The target is an Hpt domain-containing protein from a Betaproteobacteria bacterium.

Target sequence: MADIIGAMYILLDTARASDFATDNSQMLNLADTFVSSLQNDLQALQNALSESDANALKSLLHTLKGYVTFLCNESLASQLIDIEAKAREMTAEQLQPLVNALLPALVNMHREVTDWREHLSKGS

Starting binder sequence: SPRERKREVAEIIQKMLELMQAVRDAPRSRPPRKRKRRRKELREEAKEAFELVKRFLRRFAREDGDEDVEDMIDFVERMFLRLMELLDEVQ

Predicted starting complex, target first:
Amino acid sequence: MADIIGAMYILLDTARASDFATDNSQMLNLADTFVSSLQNDLQALQNALSESDANALKSLLHTLKGYVTFLCNESLASQLIDIEAKAREMTAEQLQPLVNALLPALVNMHREVTDWREHLSKGS
Amino acid sequence: SPRERKREVAEIIQKMLELMQAVRDAPRSRPPRKRKRRRKELREEAKEAFELVKRFLRRFAREDGDEDVEDMIDFVERMFLRLMELLDEVQ
Repeated sequence: MADIIGAMYILLDTARASDFATDNSQMLNLADTFVSSLQNDLQALQNALSESDANALKSLLHTLKGYVTFLCNESLASQLIDIEAKAREMTAEQLQPLVNALLPALVNMHREVTDWREHLSKGS
Repeated sequence: SPRERKREVAEIIQKMLELMQAVRDAPRSRPPRKRKRRRKELREEAKEAFELVKRFLRRFAREDGDEDVEDMIDFVERMFLRLMELLDEVQ
């Protein structure tokens, strides 16, 4: 059941959740934590972009790299690791196009985990 | 070792997930006065556990220089913050 549901997602890798969660209730709590955190961090990221706040952008990229990689596919994980490493040497103007290019993937990841959370809450 | 360390972090995350479940279950199982007392107990338990986990993980990061452990500390912090939000929502 979980393997079939996991095949529906592009960015979310539900198989990675088994490293941490052993049953449906734990997976639901993990998904809920992820959705809540990413929702807040997406808002903060958009605010930091609009304010050209380089320090906020760098801090958020570090935070996102730290937890999004626990559940995302290898492609998104590599992208987050690469951007976070490059961000250490960049100004807000340099960061803006990189973060703007990253945003659609993060929004889609948020959508996928939200959908997964709903599926887990229906009991399977 | 890196494998032993990864296993210990996974156990910590599993313990945090168990605390979240206990928070979600508490309002259904108790009268209002006992729910307030249980909520206070869970908040104190969560704070103490979180501080111990941070010291444990940072000691590992310092001793081994493992940057992945710092990422795991960040995730555990996100779980703690979510746990505090859940405790505030439970009235």

All structures and binding outcomes here are computed predictions, not measurements.

Lys36Arg, in the binder's second helix, is predicted to leave binding about as it is. The starting design has no reliable placement on the target, and exchanging one positive side chain for another does not give it one. The starting sequence remains the working design.

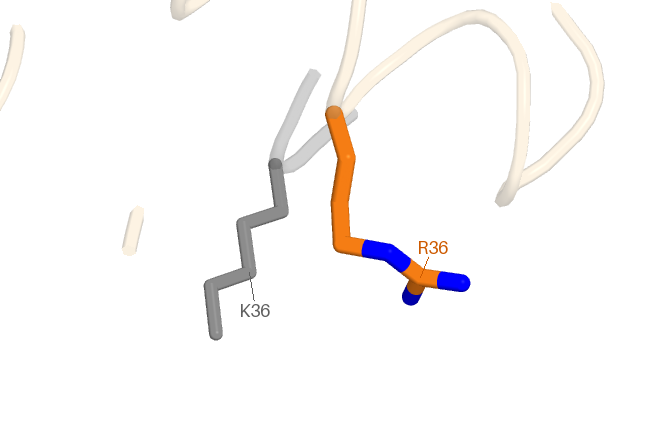
Lys36Arg, with the old side chain in gray and the new one in orange; target residues are blue in these close-ups, but none is near enough to appear here. Each close-up shows one of several predicted models, with close polar atoms joined by dashes; the description keeps to bonds found in a majority of the models.

For Glu18Asp, in the first helix, predicted binding improves greatly. The binder now settles into a defined position, with Asp18 hydrogen-bonded to the target's Gln26. Aspartate keeps the negative charge on a shorter side chain, which may suit the spacing, though that bond alone need not explain so large a gain. The mutation enters the working design.

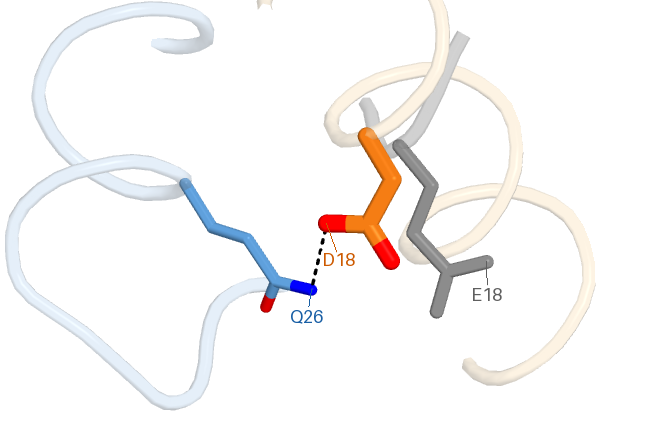
Glu18Asp beside the target's Gln26.

Met79Val, in the third helix, brings a large predicted gain in affinity. Both side chains only graze the target's Thr33, and the new contacts form on the binder's first helix: the Leu17 backbone hydrogen-bonds to the target's Asn29, while Asp18 and Gln21 rest against the target's Gln26 and Ser25, respectively. A compact, nonpolar residue here may let the whole binder seat better. The working design now carries Glu18Asp + Met79Val.

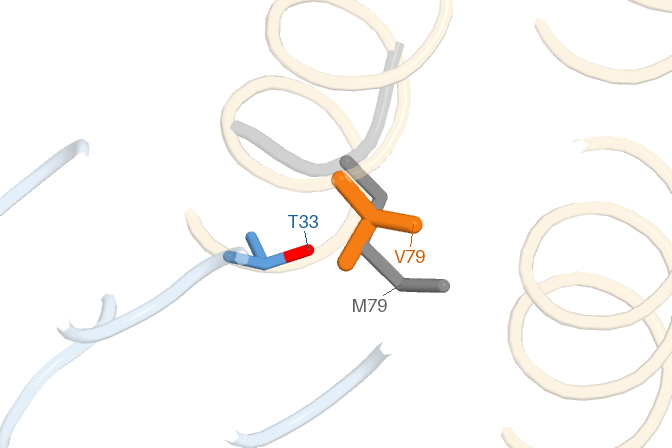
Met79Val beside the target's Thr33.

If Val79Lys is made, the binder is expected to bind far worse. The light touch on the target's Thr33 gives way to a complex with no dependable arrangement. Lysine is long and charged, and probably fits poorly near the target's hydrophobic Leu30 and Phe34. Valine stays.

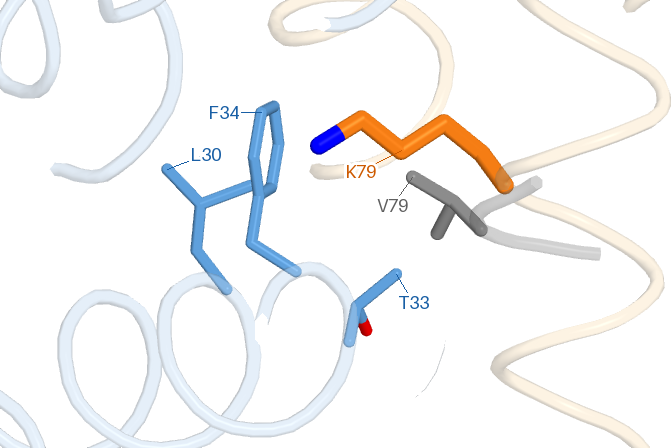
Val79Lys laid onto the earlier design's pose, with the target's Leu30, Thr33 and Phe34.

Leu17Thr, in the first helix, greatly weakens predicted binding. Leucine lies against the target's Gln26, Asn29 and Leu30, and its backbone hydrogen-bonds to Asn29. With threonine, the binder has no clear placement. The shorter, more polar side chain presumably cannot cover the same surface, so Leu17 is kept.

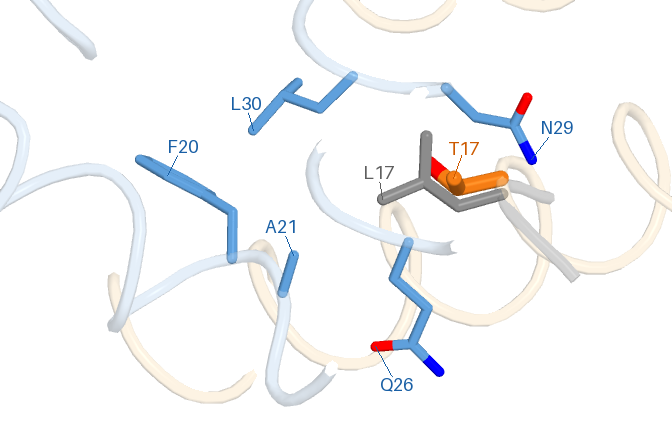
Leu17Thr with the target's Phe20, Ala21, Gln26, Asn29 and Leu30.

With Gln14Gly, a turn earlier on that helix, modelled binding worsens. Glutamine packs against the target's Gln26, whereas glycine offers it a backbone hydrogen bond, and the binder's Ala10 comes to rest on the target's Phe20. These gains apparently do not repay the lost side chain, and glycine also tends to destabilize helices. The working design retains Gln14.

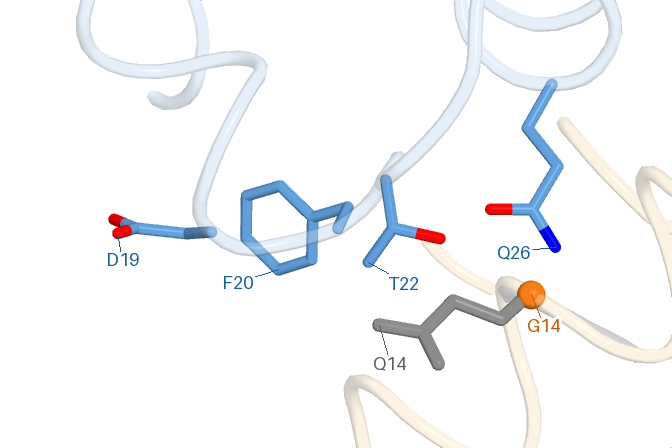
Gln14Gly with the target's Asp19, Phe20, Thr22 and Gln26.

Arg78Glu, in the third helix, comes with a large predicted loss of affinity. Arginine forms a salt bridge with the target's Asp41 and lies along its Ser37 and Tyr67. The glutamate candidate finds no trustworthy position, plausibly because reversing the charge turns attraction to Asp41 into repulsion. It is set aside.

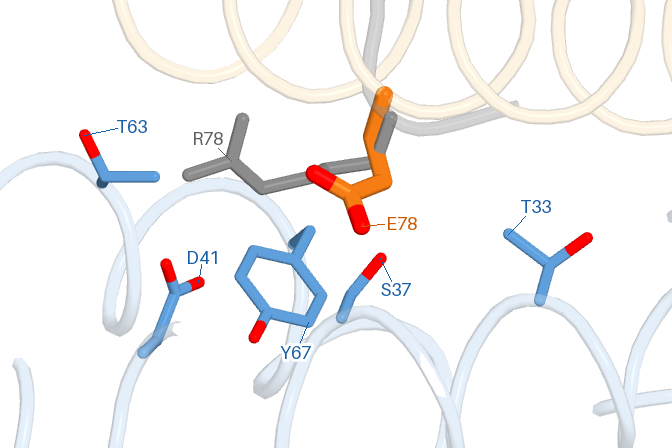
Arg78Glu laid onto the earlier design's pose, with the target's Thr33, Ser37, Asp41, Thr63 and Tyr67.

If the mutation is instead Arg78His, the binder is predicted to bind worse, though the drop is smaller. Histidine still packs against the target's Ser37 and Tyr67 and adds a hydrogen bond to Ser37, but the salt bridge is gone. The binder's Gln21 also loses its packing on the target's Ser25, as does the binder's Asp71 on the target's Lys65 and Gly66. The order of arginine, then mostly neutral histidine, then glutamate suggests that positive charge matters here, and Arg78 stays.

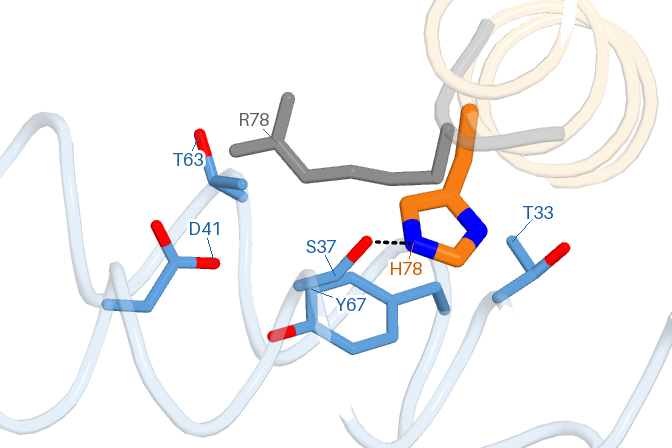
Arg78His with the target's Thr33, Ser37, Asp41, Thr63 and Tyr67.

Glu67Tyr, earlier in the third helix, sharply weakens computed binding. Glutamate makes salt bridges with the target's Lys65 and Arg88, despite sitting near the target's like-charged Glu84. Tyrosine holds no lasting contact. The binder's Met72 gains packing on the target's Phe70, but its Asp71 loses packing there, and its Phe75 slips off the target's Phe34. The salt bridges seem to help hold this helix in place, and Glu67 is retained.

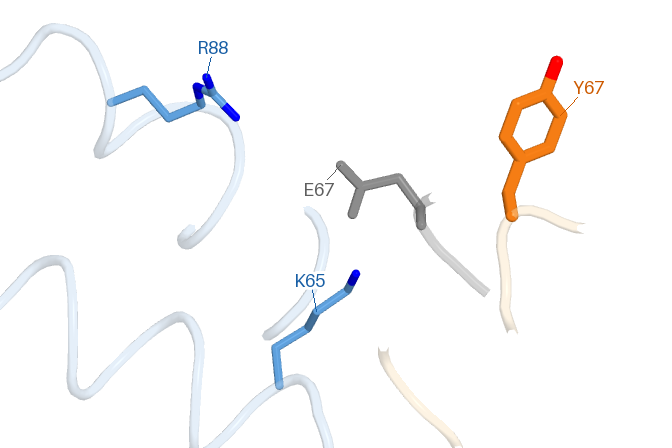
Glu67Tyr with the target's Lys65 and Arg88.

For Phe75Leu, in the middle of the third helix, predicted binding worsens greatly. Phenylalanine nestles among the target's Phe20, Leu30, Phe34, Tyr67 and Phe70, a largely aromatic, hydrophobic patch. With leucine, the binder's position becomes uncertain. Being hydrophobic is apparently not enough, and the ring's size and flat shape probably count. Phe75 remains.

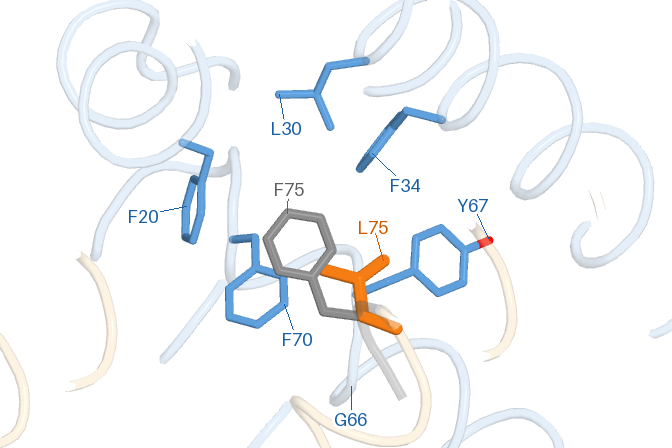
Phe75Leu with the target's Phe20, Leu30, Phe34, Gly66, Tyr67 and Phe70.

Met72Phe, also in the third helix, carries a large predicted affinity loss. Methionine only brushes the target's Phe70, while phenylalanine packs against it. The contacts do not explain the result, which shows that a closer local fit need not make a better design. The working design keeps Met72.

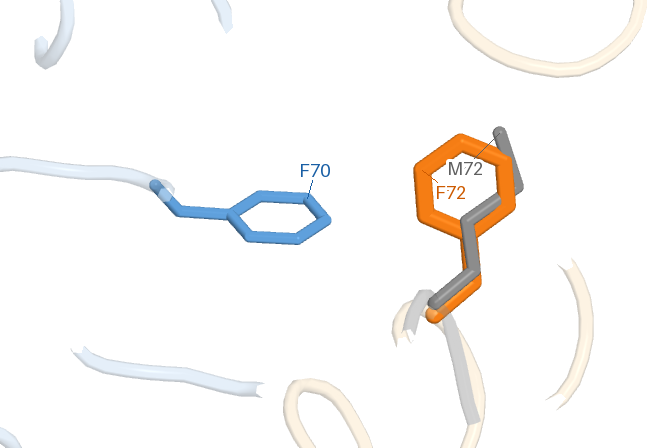
Met72Phe beside the target's Phe70.

If Asp74Gly is made in the same helix, the binder is expected to bind about equally well. Aspartate hydrogen-bonds to the target's His62 and sits against its Gly66. Glycine keeps no steady contact, and the binder's Arg78 stops packing on the target's Ser37. Since these losses cost so little, aspartate seems to bring little net benefit here. The working design is unchanged.

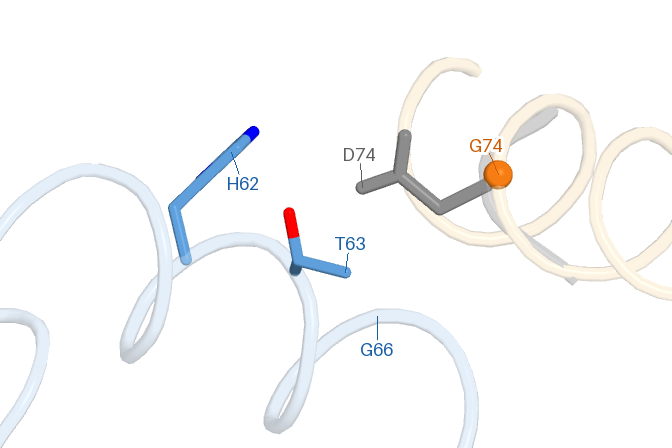
Asp74Gly with the target's His62, Thr63 and Gly66.

Asp18Arg, back in the first helix, leaves predicted binding roughly where it is. Aspartate's hydrogen bond and packing with the target's Gln26 shrink to a glancing contact. The binder's Gln14 also loses its packing on Gln26, while its Leu17 gains some on the target's Ala21. In the present design, then, neither the negative charge nor the hydrogen bond appears essential, which leaves the earlier gain from Glu18Asp poorly explained. Asp18 stays.

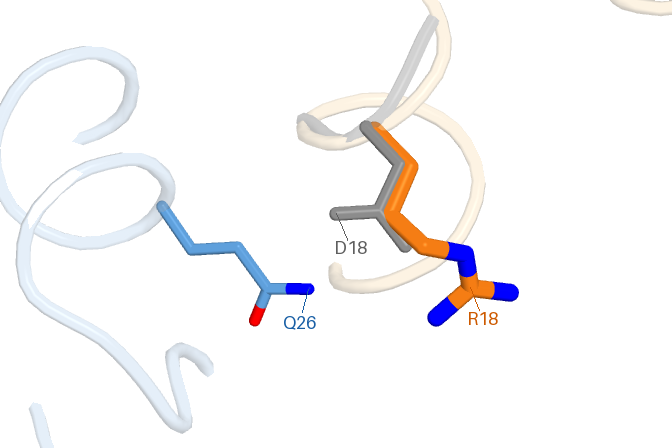
Asp18Arg beside the target's Gln26.

With Phe75Met, in the third helix, modelled binding worsens greatly. The ring's packing against the target's Phe20, Leu30, Phe34, Tyr67 and Phe70 gives way to an unsettled complex, just as with leucine. Neither a branched nor a flexible hydrophobic side chain stands in for it, which supports the idea that this patch suits an aromatic ring. Phe75 is kept again.

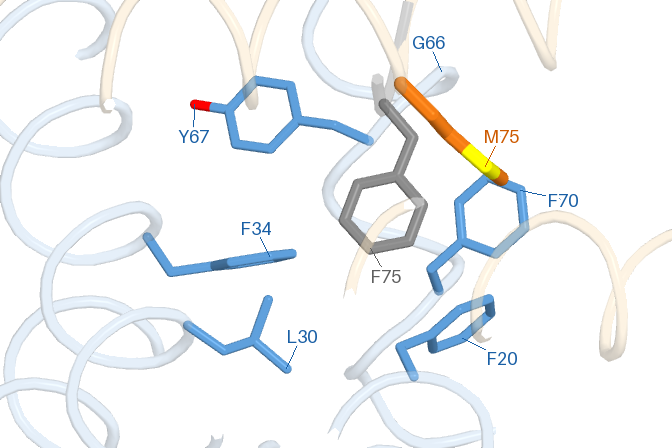
Phe75Met laid onto the earlier design's pose, with the target's Phe20, Leu30, Phe34, Gly66, Tyr67 and Phe70.

Arg82Val, farther along that helix, shows a large predicted loss of affinity. Arginine forms a salt bridge with the target's Asp32 and lies across its Thr33 and Ser36. The valine candidate cannot be placed with confidence, probably because it has neither the charge nor the reach for those contacts. Arg82 stays.

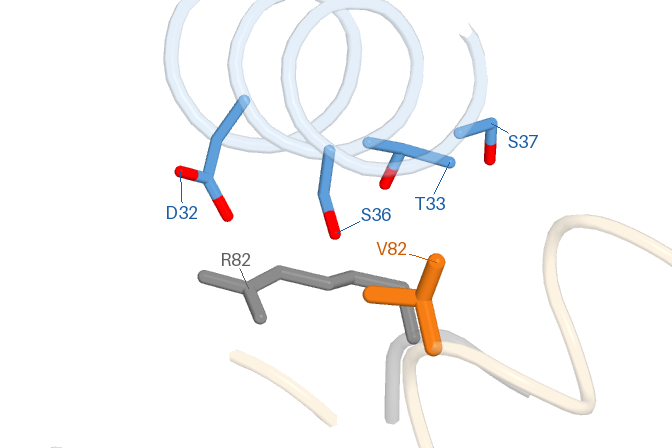
Arg82Val laid onto the earlier design's pose, with the target's Asp32, Thr33, Ser36 and Ser37.

If Asp74Ile is made in the third helix, the binder is predicted to bind better. Isoleucine gives up the hydrogen bond to the target's His62 but packs against His62, Thr63, Gly66 and Tyr67. The binder's Met72 also gains packing on the target's Phe70, while its Arg78 loses packing on the target's Ser37. Glycine exposes the side chain of neighboring residues and the target's backbone at Gly66, so a nonpolar group has room to lie close there. Since removing the aspartate side chain changes little, the gain likely comes from isoleucine's added packing. The mutation joins the working design.

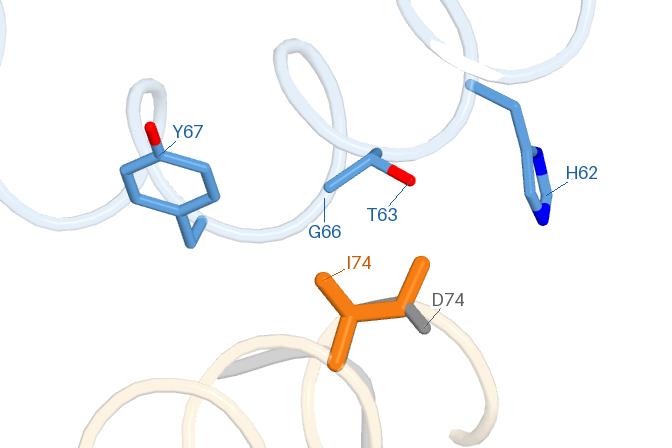
Asp74Ile with the target's His62, Thr63, Gly66 and Tyr67.

The best design overall carries Glu18Asp + Met79Val + Asp74Ile. It is predicted to bind far better than the starting design, with a confidently modelled interface.

Final binder sequence: SPRERKREVAEIIQKMLDLMQAVRDAPRSRPPRKRKRRRKELREEAKEAFELVKRFLRRFAREDGDEDVEDMIIFVERVFLRLMELLDEVQ

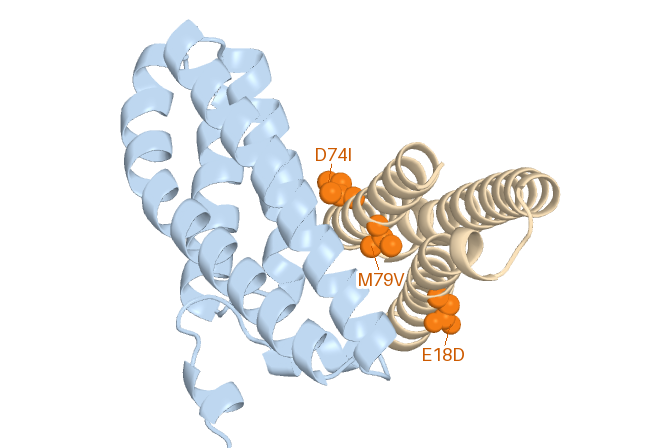
The whole final complex, with the target in pale blue, the binder in pale orange and the side chains that differ from the start as orange spheres.

Against this target, the predictions favor a hydrophobic center flanked by matched charges, presented by the binder's first and third helices. The center calls for phenylalanine at binder position 75, facing the target's Phe20, Leu30, Phe34, Tyr67 and Phe70. It is supported by leucine at 17, isoleucine at 74 and a compact nonpolar residue such as valine at 79, with glutamine at 14 covering the target's Gln26.

Around that center, the predictions favor arginine at binder positions 78 and 82, opposite the target's Asp41 and Asp32, and glutamate at 67, opposite the target's Lys65. The final model also pairs the binder's Lys6, Arg24 and Asp71 with the target's Asp19, Asp32 and Lys65, respectively, though no candidate tests those positions. Binder position 18 accepts arginine about as well as aspartate once the rest is in place.

The predictions argue against removing or reversing the charges at binder positions 67, 78 and 82, and against trading the ring at 75 for leucine or methionine. They also disfavor threonine at 17, glycine at 14, lysine at 79 and phenylalanine at 72.